The surface that the binder covers on UPF0235 protein AVDCRST_MAG63-1646, a bacterial target, takes in one face of a helix together with nearby strands and loops. The binder is a helical miniprotein of 82 residues. All structures and outcomes described here are computed, and come from assessing predicted interfaces rather than from measurement.

The target sequence is: MADVIISVRVTPRGDRDGVLGVRDGVLLVRVAAPPVGGAANQACVRLIADAFGIRKSQVEIAGGAGARDKRVVLRGVTPDDAARRLAALAAAPDNKKTAP

The starting binder is: SSAFFRFRAAVFRAVRAGREADAEALLRKAGFSRRDVREYLALVREHARLSSPEERVIVDFYIDQIPLGNRKFLEELDRLNQ

Each round alters the incumbent, the best design so far. Substituted residues always belong to the binder, and the residues they touch belong to the target.

Round 1 combines Asp60→Glu and Pro67→Leu in helix 4 with Asp78→Glu in helix 5. Asp60 lies against the target's Gly25, Pro67 has no lasting contact, and Asp78 forms a salt bridge with Arg71. Predicted binding shows a large loss relative to the incumbent. Glu60 hydrogen-bonds to the Gly25 backbone and Leu67 touches nothing consistently, while Glu78 loses the salt bridge despite keeping the charge. The longer acid may be misplaced, though replacing a proline could also alter the helix.

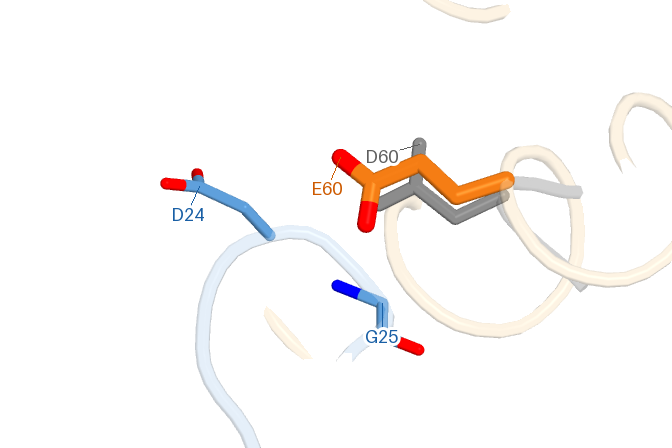
Asp60→Glu is shown near the target's Asp24 and Gly25, with the old side chain in gray, the new one in orange and target residues in blue. Only one of the repeated predictions is pictured each time, with dashes for its possible hydrogen bonds; the description keeps to bonds found in a majority of the models.

Round 2 makes Phe61→Asp alone. This helix 4 ring sits among the target's Val4, Ile6, Pro79, Ala82, Ala83 and Leu86. Upon substitution, the complex is predicted to form far less readily. No reliable binding arrangement emerges, probably because a short, charged side chain can neither fill this hydrophobic pocket nor shed its water cheaply.

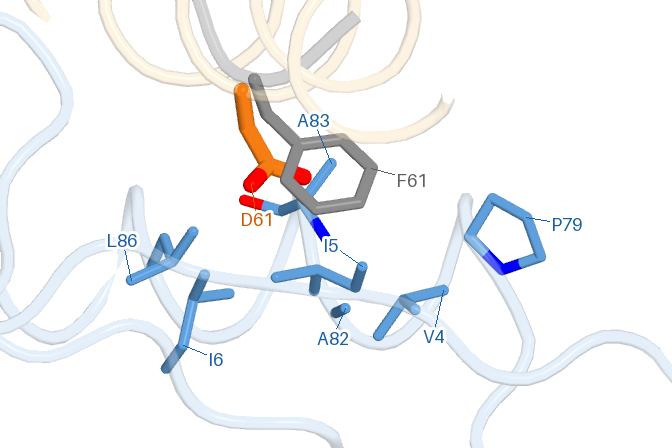
Phe61→Asp is laid onto the earlier pose, among the target's Val4, Ile5, Ile6, Pro79, Ala82, Ala83 and Leu86.

Round 3 brings Phe5→Arg in helix 1, with Glu54→Val and Tyr62→Gln in helix 4. Phe5 rests on Val26 and Glu54 on Ala91, while Tyr62 covers Pro79 and hydrogen-bonds to the Asp80 backbone. In the model, the set appears to compromise binding. Arg5 finds the Asp24 backbone, Val54 only grazes Ala87, and Gln62 keeps neither of the tyrosine's contacts. That double loss is a plausible cause, but it is not isolated.

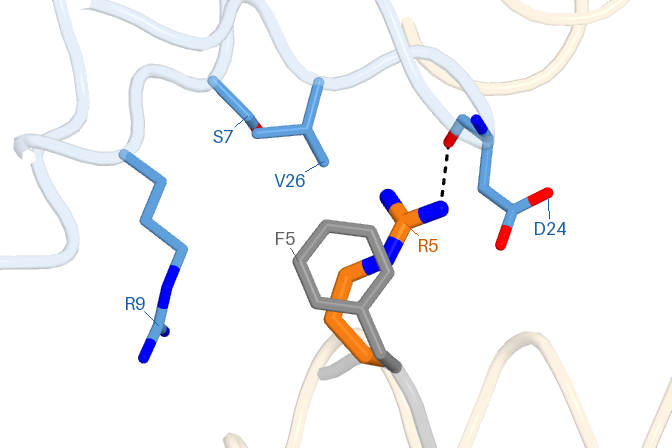
Phe5→Arg is shown with the target's Ser7, Arg9, Asp24 and Val26.

Round 4 pairs Phe5→Leu and Arg8→Met in helix 1 with Val57→Thr in helix 4. Phe5 contacts Val26, Arg8 brushes Asp24, and Val57 nestles against Leu86 and Ala87. The computed result is a large loss, and the binder cannot be placed with confidence. Threonine resembles valine in shape but carries a hydroxyl, which may be unwelcome on this nonpolar face. The helix 1 substitutions could also contribute.

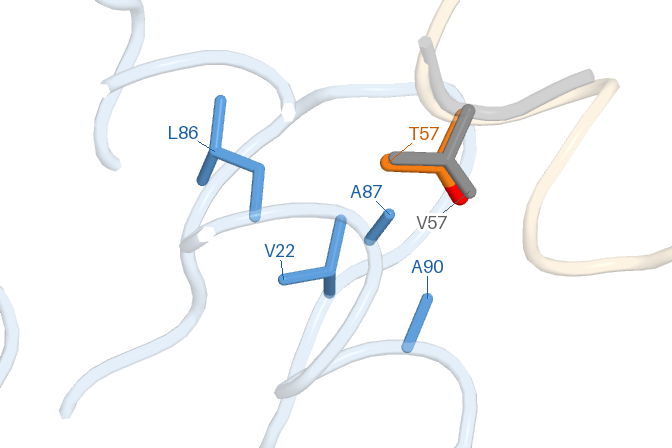
Val57→Thr is shown with the target's Val22, Leu86, Ala87 and Ala90.

Round 5 introduces Ile58→Ala in helix 4 and Leu74→Phe in helix 5. Ile58 covers Ala83 and Ala87, and Leu74 leans on Arg71. The modelled complex forms much less readily, with no dependable pose. Alanine may be too short to reach the target's two alanines, or the phenylalanine ring may be too bulky for its position.

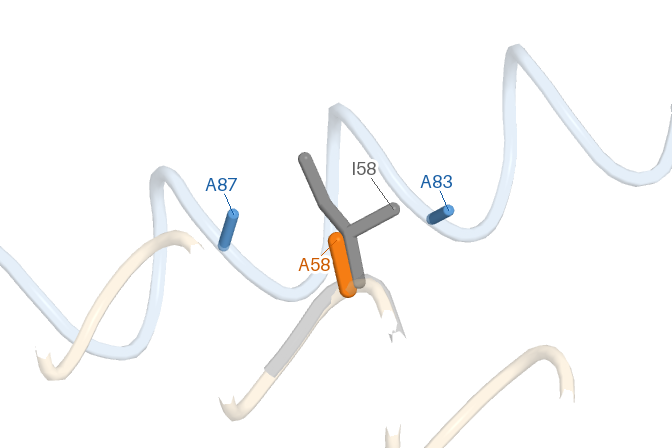
Ile58→Ala is shown opposite the target's Ala83 and Ala87.

Round 6 tries Phe5→Leu, Glu54→Ile and Ile58→Asn. The original residues touch, respectively, Val26, Ala91, and the Ala83 and Ala87 pair. Together the substitutions appear to compromise predicted binding severely, and the binder's placement is again uncertain. An amide facing two methyl groups has few hydrogen-bonding partners, so Asn58 is a reasonable suspect among the three.

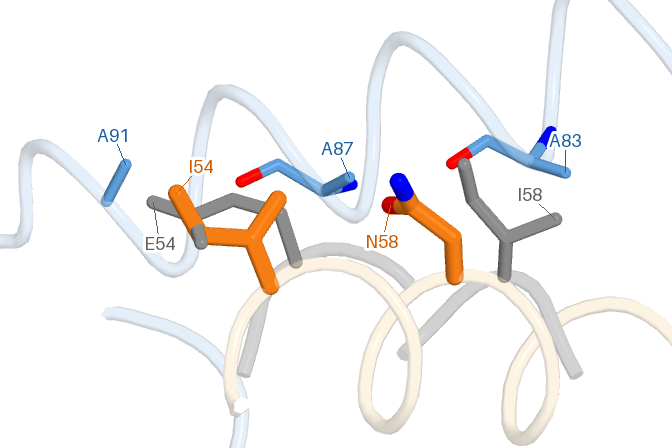
Ile58→Asn and Glu54→Ile are laid onto the earlier pose, beside the target's Ala83, Ala87 and Ala91.

Round 7 makes the single substitution Leu41→Gln in helix 3, where the leucine has no persistent contact with the target. Predicted binding shows a gain, and the variant becomes the incumbent. Gln41 also stays clear of the target, so contacts do not explain the result. An indirect effect on the binder's own fold is possible.

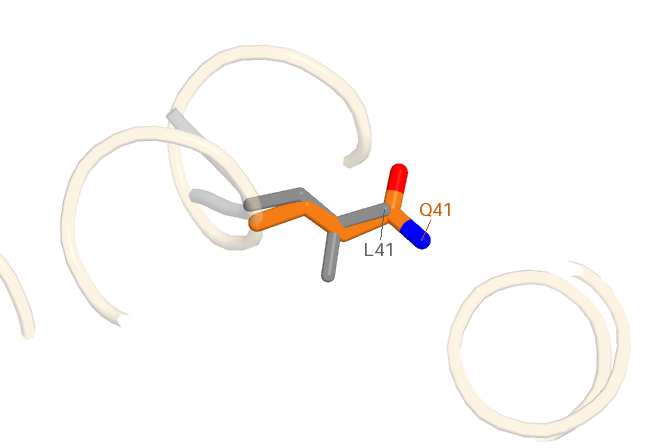
Leu41→Gln is shown with no target residue close enough to draw.

Round 8 combines Phe5→Tyr, Asp64→Arg and Leu74→Phe. Phe5 meets Val26, Asp64 in helix 4 skims the loop residues Asp24 and Gly25, and Leu74 meets Arg71. The complex is expected to form far less readily. Tyr5 moves onto Asp24, and Arg64 hydrogen-bonds to Ser7 while lying across Gly25 and Val26, but Phe74 leaves the target. The binder's Asp60 comes close to the like-charged Asp24, its Leu68 loses Ile5, and its Asp78 loses the salt bridge. These disruptions seem to outweigh the new contacts.

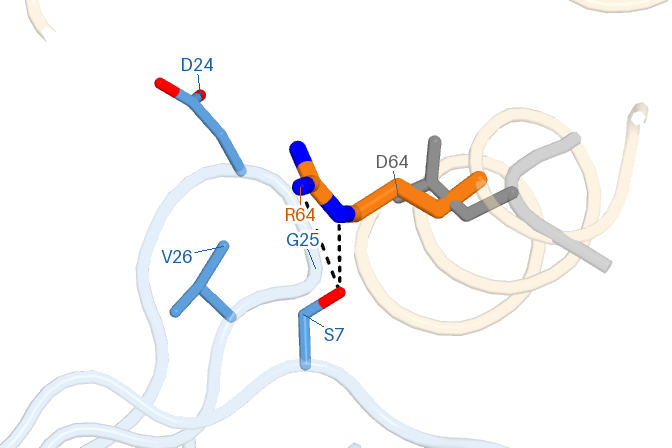
Asp64→Arg is shown with the target's Ser7, Asp24, Gly25 and Val26.

Round 9 makes Leu68→Val alone, at a helix 4 position that touches Ile5 and Arg71. The substitution appears to weaken computed binding greatly, leaving no trustworthy pose. Valine is hydrophobic too, but it is shorter and branches next to the backbone, so it probably lacks the reach and suits the helix less well.

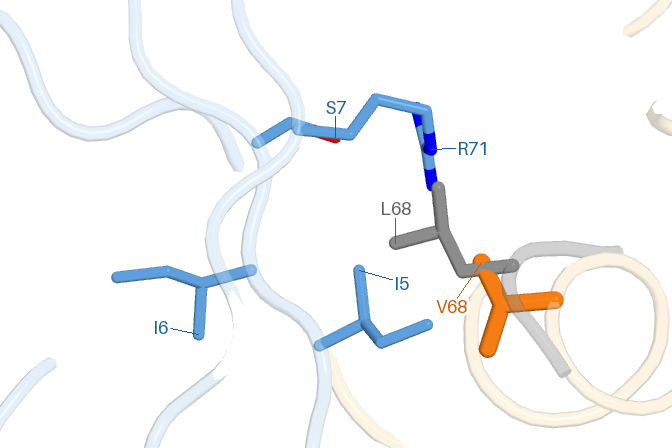
Leu68→Val is shown with the target's Ile5, Ile6, Ser7 and Arg71.

Round 10 tests Gln65→Arg in helix 4, where the glutamine hydrogen-bonds to the backbone of the strand residue Ile5. The predicted result is a loss relative to the incumbent. Arg65 gives up that bond and lies on Pro79, while the binder's Asp60 gains contact with Asp24. A neutral amide of glutamine's length seems better matched to the strand's backbone.

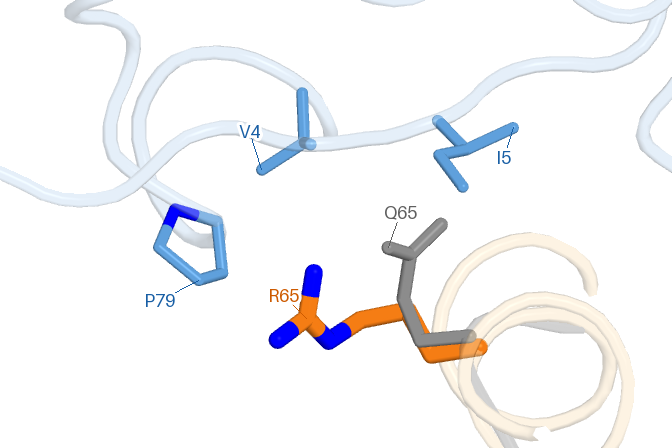
Gln65→Arg is shown with the target's Val4, Ile5 and Pro79.

Round 11 brings Ser1→Ala at the amino terminus, Arg8→His and Asp64→Phe. All three original residues make only glancing contacts: Ser1 with Asp69, Arg8 with Asp24, and Asp64 with Asp24 and Gly25. The modelled complex forms far less readily. Ala1 and His8 lose touch with the target, and Phe64 settles against Gly25 and Val26. As in round 8, a large residue at 64 adds contact in a poorer design, which hints that bulk suits this loop badly.

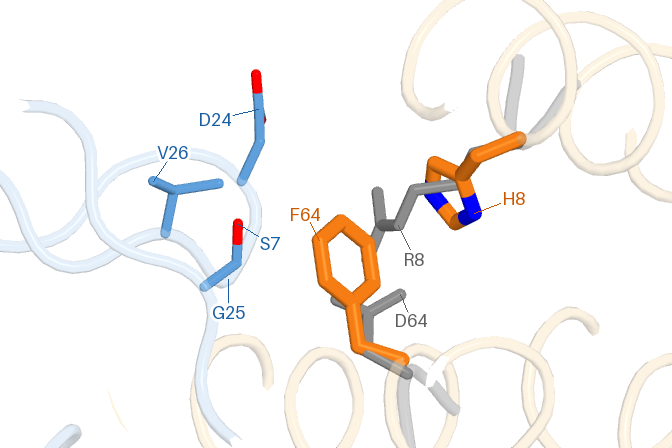
Asp64→Phe and Arg8→His are shown with the target's Ser7, Asp24, Gly25 and Val26.

Round 12 pairs Arg34→Gln in helix 3 with Asp64→Asn. Arg34 has no regular target contact, and Asp64 just reaches Asp24 and Gly25. The pair appears to boost predicted binding, and both substitutions join Gln41 in the new incumbent. Gln34 remains off the interface, while Asn64 hydrogen-bonds to the Asp24 backbone. The binder's Phe4 gains Val26 and its Phe5 gains Arg23 and Asp24, although its Val57 loses Val22. Asparagine removes a negative charge near an acidic residue without adding bulk, a likely benefit that cannot be separated from any effect of Gln34.

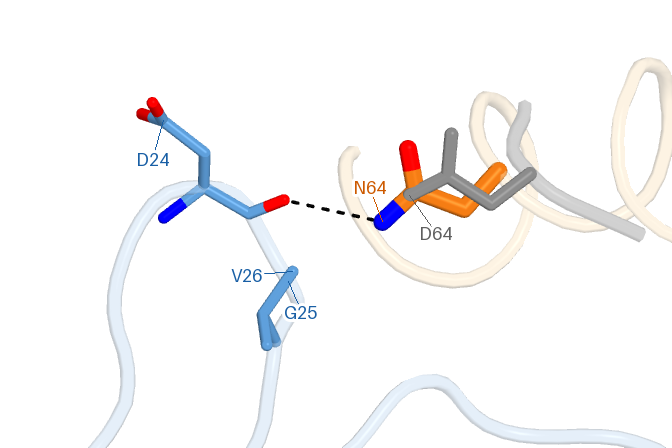
Asp64→Asn is shown with the target's Asp24, Gly25 and Val26.

Round 13 introduces Tyr62→Phe and Leu68→Tyr. Tyr62 covers Pro79 and hydrogen-bonds to Asp80, and Leu68 now contacts Ile5, Ile6 and Arg71. Computed binding shows a loss. Phe62 touches Pro79 and Ala83 but has no hydroxyl to offer Asp80. Tyr68 keeps both isoleucines and hydrogen-bonds to Ser7, yet leaves Arg71. The binder's Phe4 and Phe5 also lose Val26 and Arg23, respectively. The missing Asp80 bond echoes round 3 and may be part of the cost.

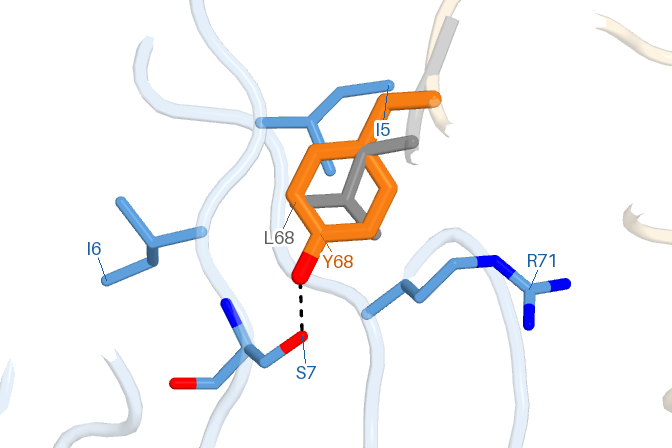
Leu68→Tyr is shown with the target's Ile5, Ile6, Ser7 and Arg71.

Round 14 combines Ile58→Val and Gln65→Glu. In the incumbent, Ile58 rests on Ala83 and Gln65 bonds to the Ile5 backbone. The complex is predicted to form much less readily. Val58 still touches Ala83, but Glu65 only brushes Val4, the binder shifts, and Phe4 and Phe5 lose the same contacts as in round 13. A carboxylate cannot donate a hydrogen bond as an amide does, which may explain the slip, though the shorter Val58 could share responsibility.

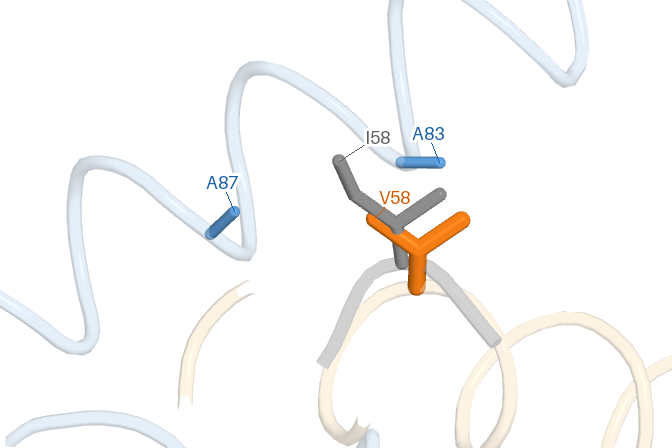
Ile58→Val is shown opposite the target's Ala83 and Ala87.

Round 15 tries Arg8→Lys, Val57→Tyr and Gln65→His. Arg8 now forms a salt bridge with Asp24, Val57 fits against Leu86, Ala87 and Ala90, and Gln65 holds the Ile5 backbone. The set appears to compromise modelled binding heavily, and no convincing pose is found. Tyrosine may be too large for the space against the target's helix, while the other two substitutions put polar contacts at risk.

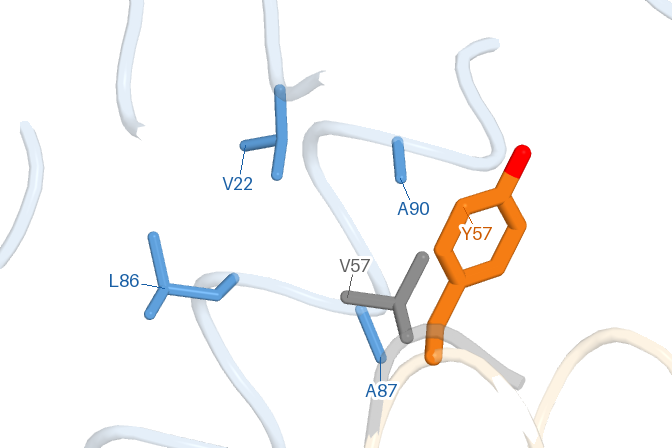
Val57→Tyr is shown with the target's Val22, Leu86, Ala87 and Ala90.

Round 16 brings Ala3→Leu and Phe5→Gly in helix 1, with Leu74→Ala. Ala3 has no lasting contact, Phe5 spreads over Arg23, Asp24 and Val26, and Leu74 leans on Arg71. Predicted binding shows a gain, and all three are carried forward. Neither Leu3 nor Gly5 holds a contact with the target, while Ala74 still meets Arg71. The binder's Phe4 now touches Ser7, and its Asn81 hydrogen-bonds to the Asp69 backbone. Smaller side chains may let the flanking helices settle closer, although no single substitution can be credited.

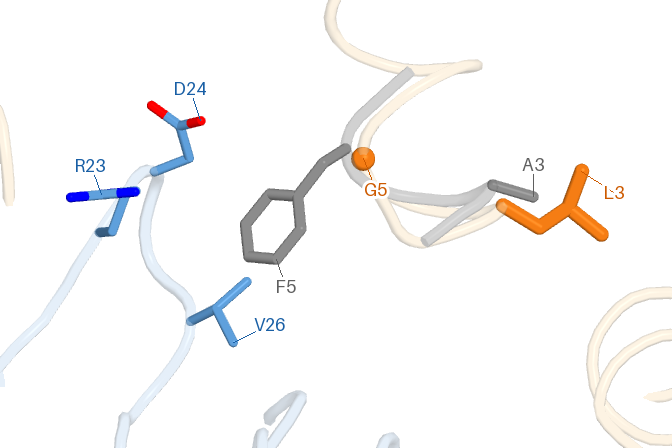
Phe5→Gly and Ala3→Leu are shown with the target's Arg23, Asp24 and Val26.

The round 16 variant is the best design overall. It carries Ala3→Leu, Phe5→Gly, Arg34→Gln, Leu41→Gln, Asp64→Asn and Leu74→Ala, has a confidently modelled interface, and is predicted to bind far better than the starting design.

Its sequence is: SSLFGRFRAAVFRAVRAGREADAEALLRKAGFSQRDVREYQALVREHARLSSPEERVIVDFYINQIPLGNRKFAEELDRLNQ

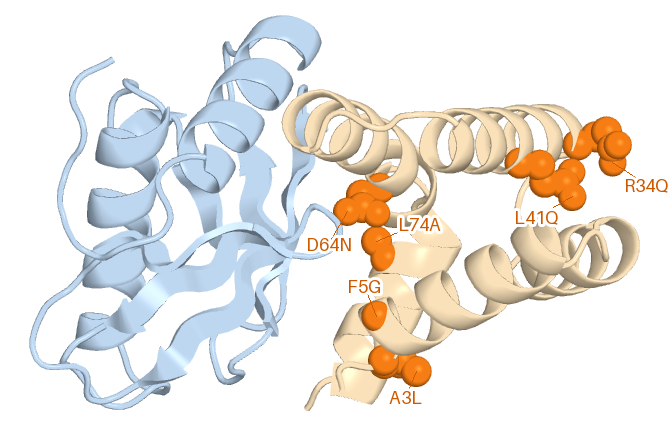
The final complex is shown with the target in pale blue, the binder in pale orange and the side chains that differ from the start as orange spheres.

The predictions favor a binder that rests on helix 4. Single substitutions support three positions most directly: Phe61 in the hydrophobic pocket between the target's strand and helix, Leu68 reaching Ile5, Ile6 and Arg71, and the amide of Gln65 on the Ile5 backbone. Combined substitutions suggest keeping the aliphatic Val57 and Ile58 against the target's alanine-rich helix, Tyr62 for Pro79 and Asp80, and a compact, neutral Asn64 at the Asp24 loop.

At the edges, the best design has salt bridges from its Arg8 to the target's Asp24 and from its Asp78 to Arg71. Its Phe4 covers Ser7 and Val26, and small residues serve at binder positions 5 and 74. The predictions argue against charge at binder positions 61 and 65 and against shortening 68. More tentatively, they disfavor polar or resized side chains at 57 and 58, and bulk at 64 and 74, even where that bulk makes new contacts.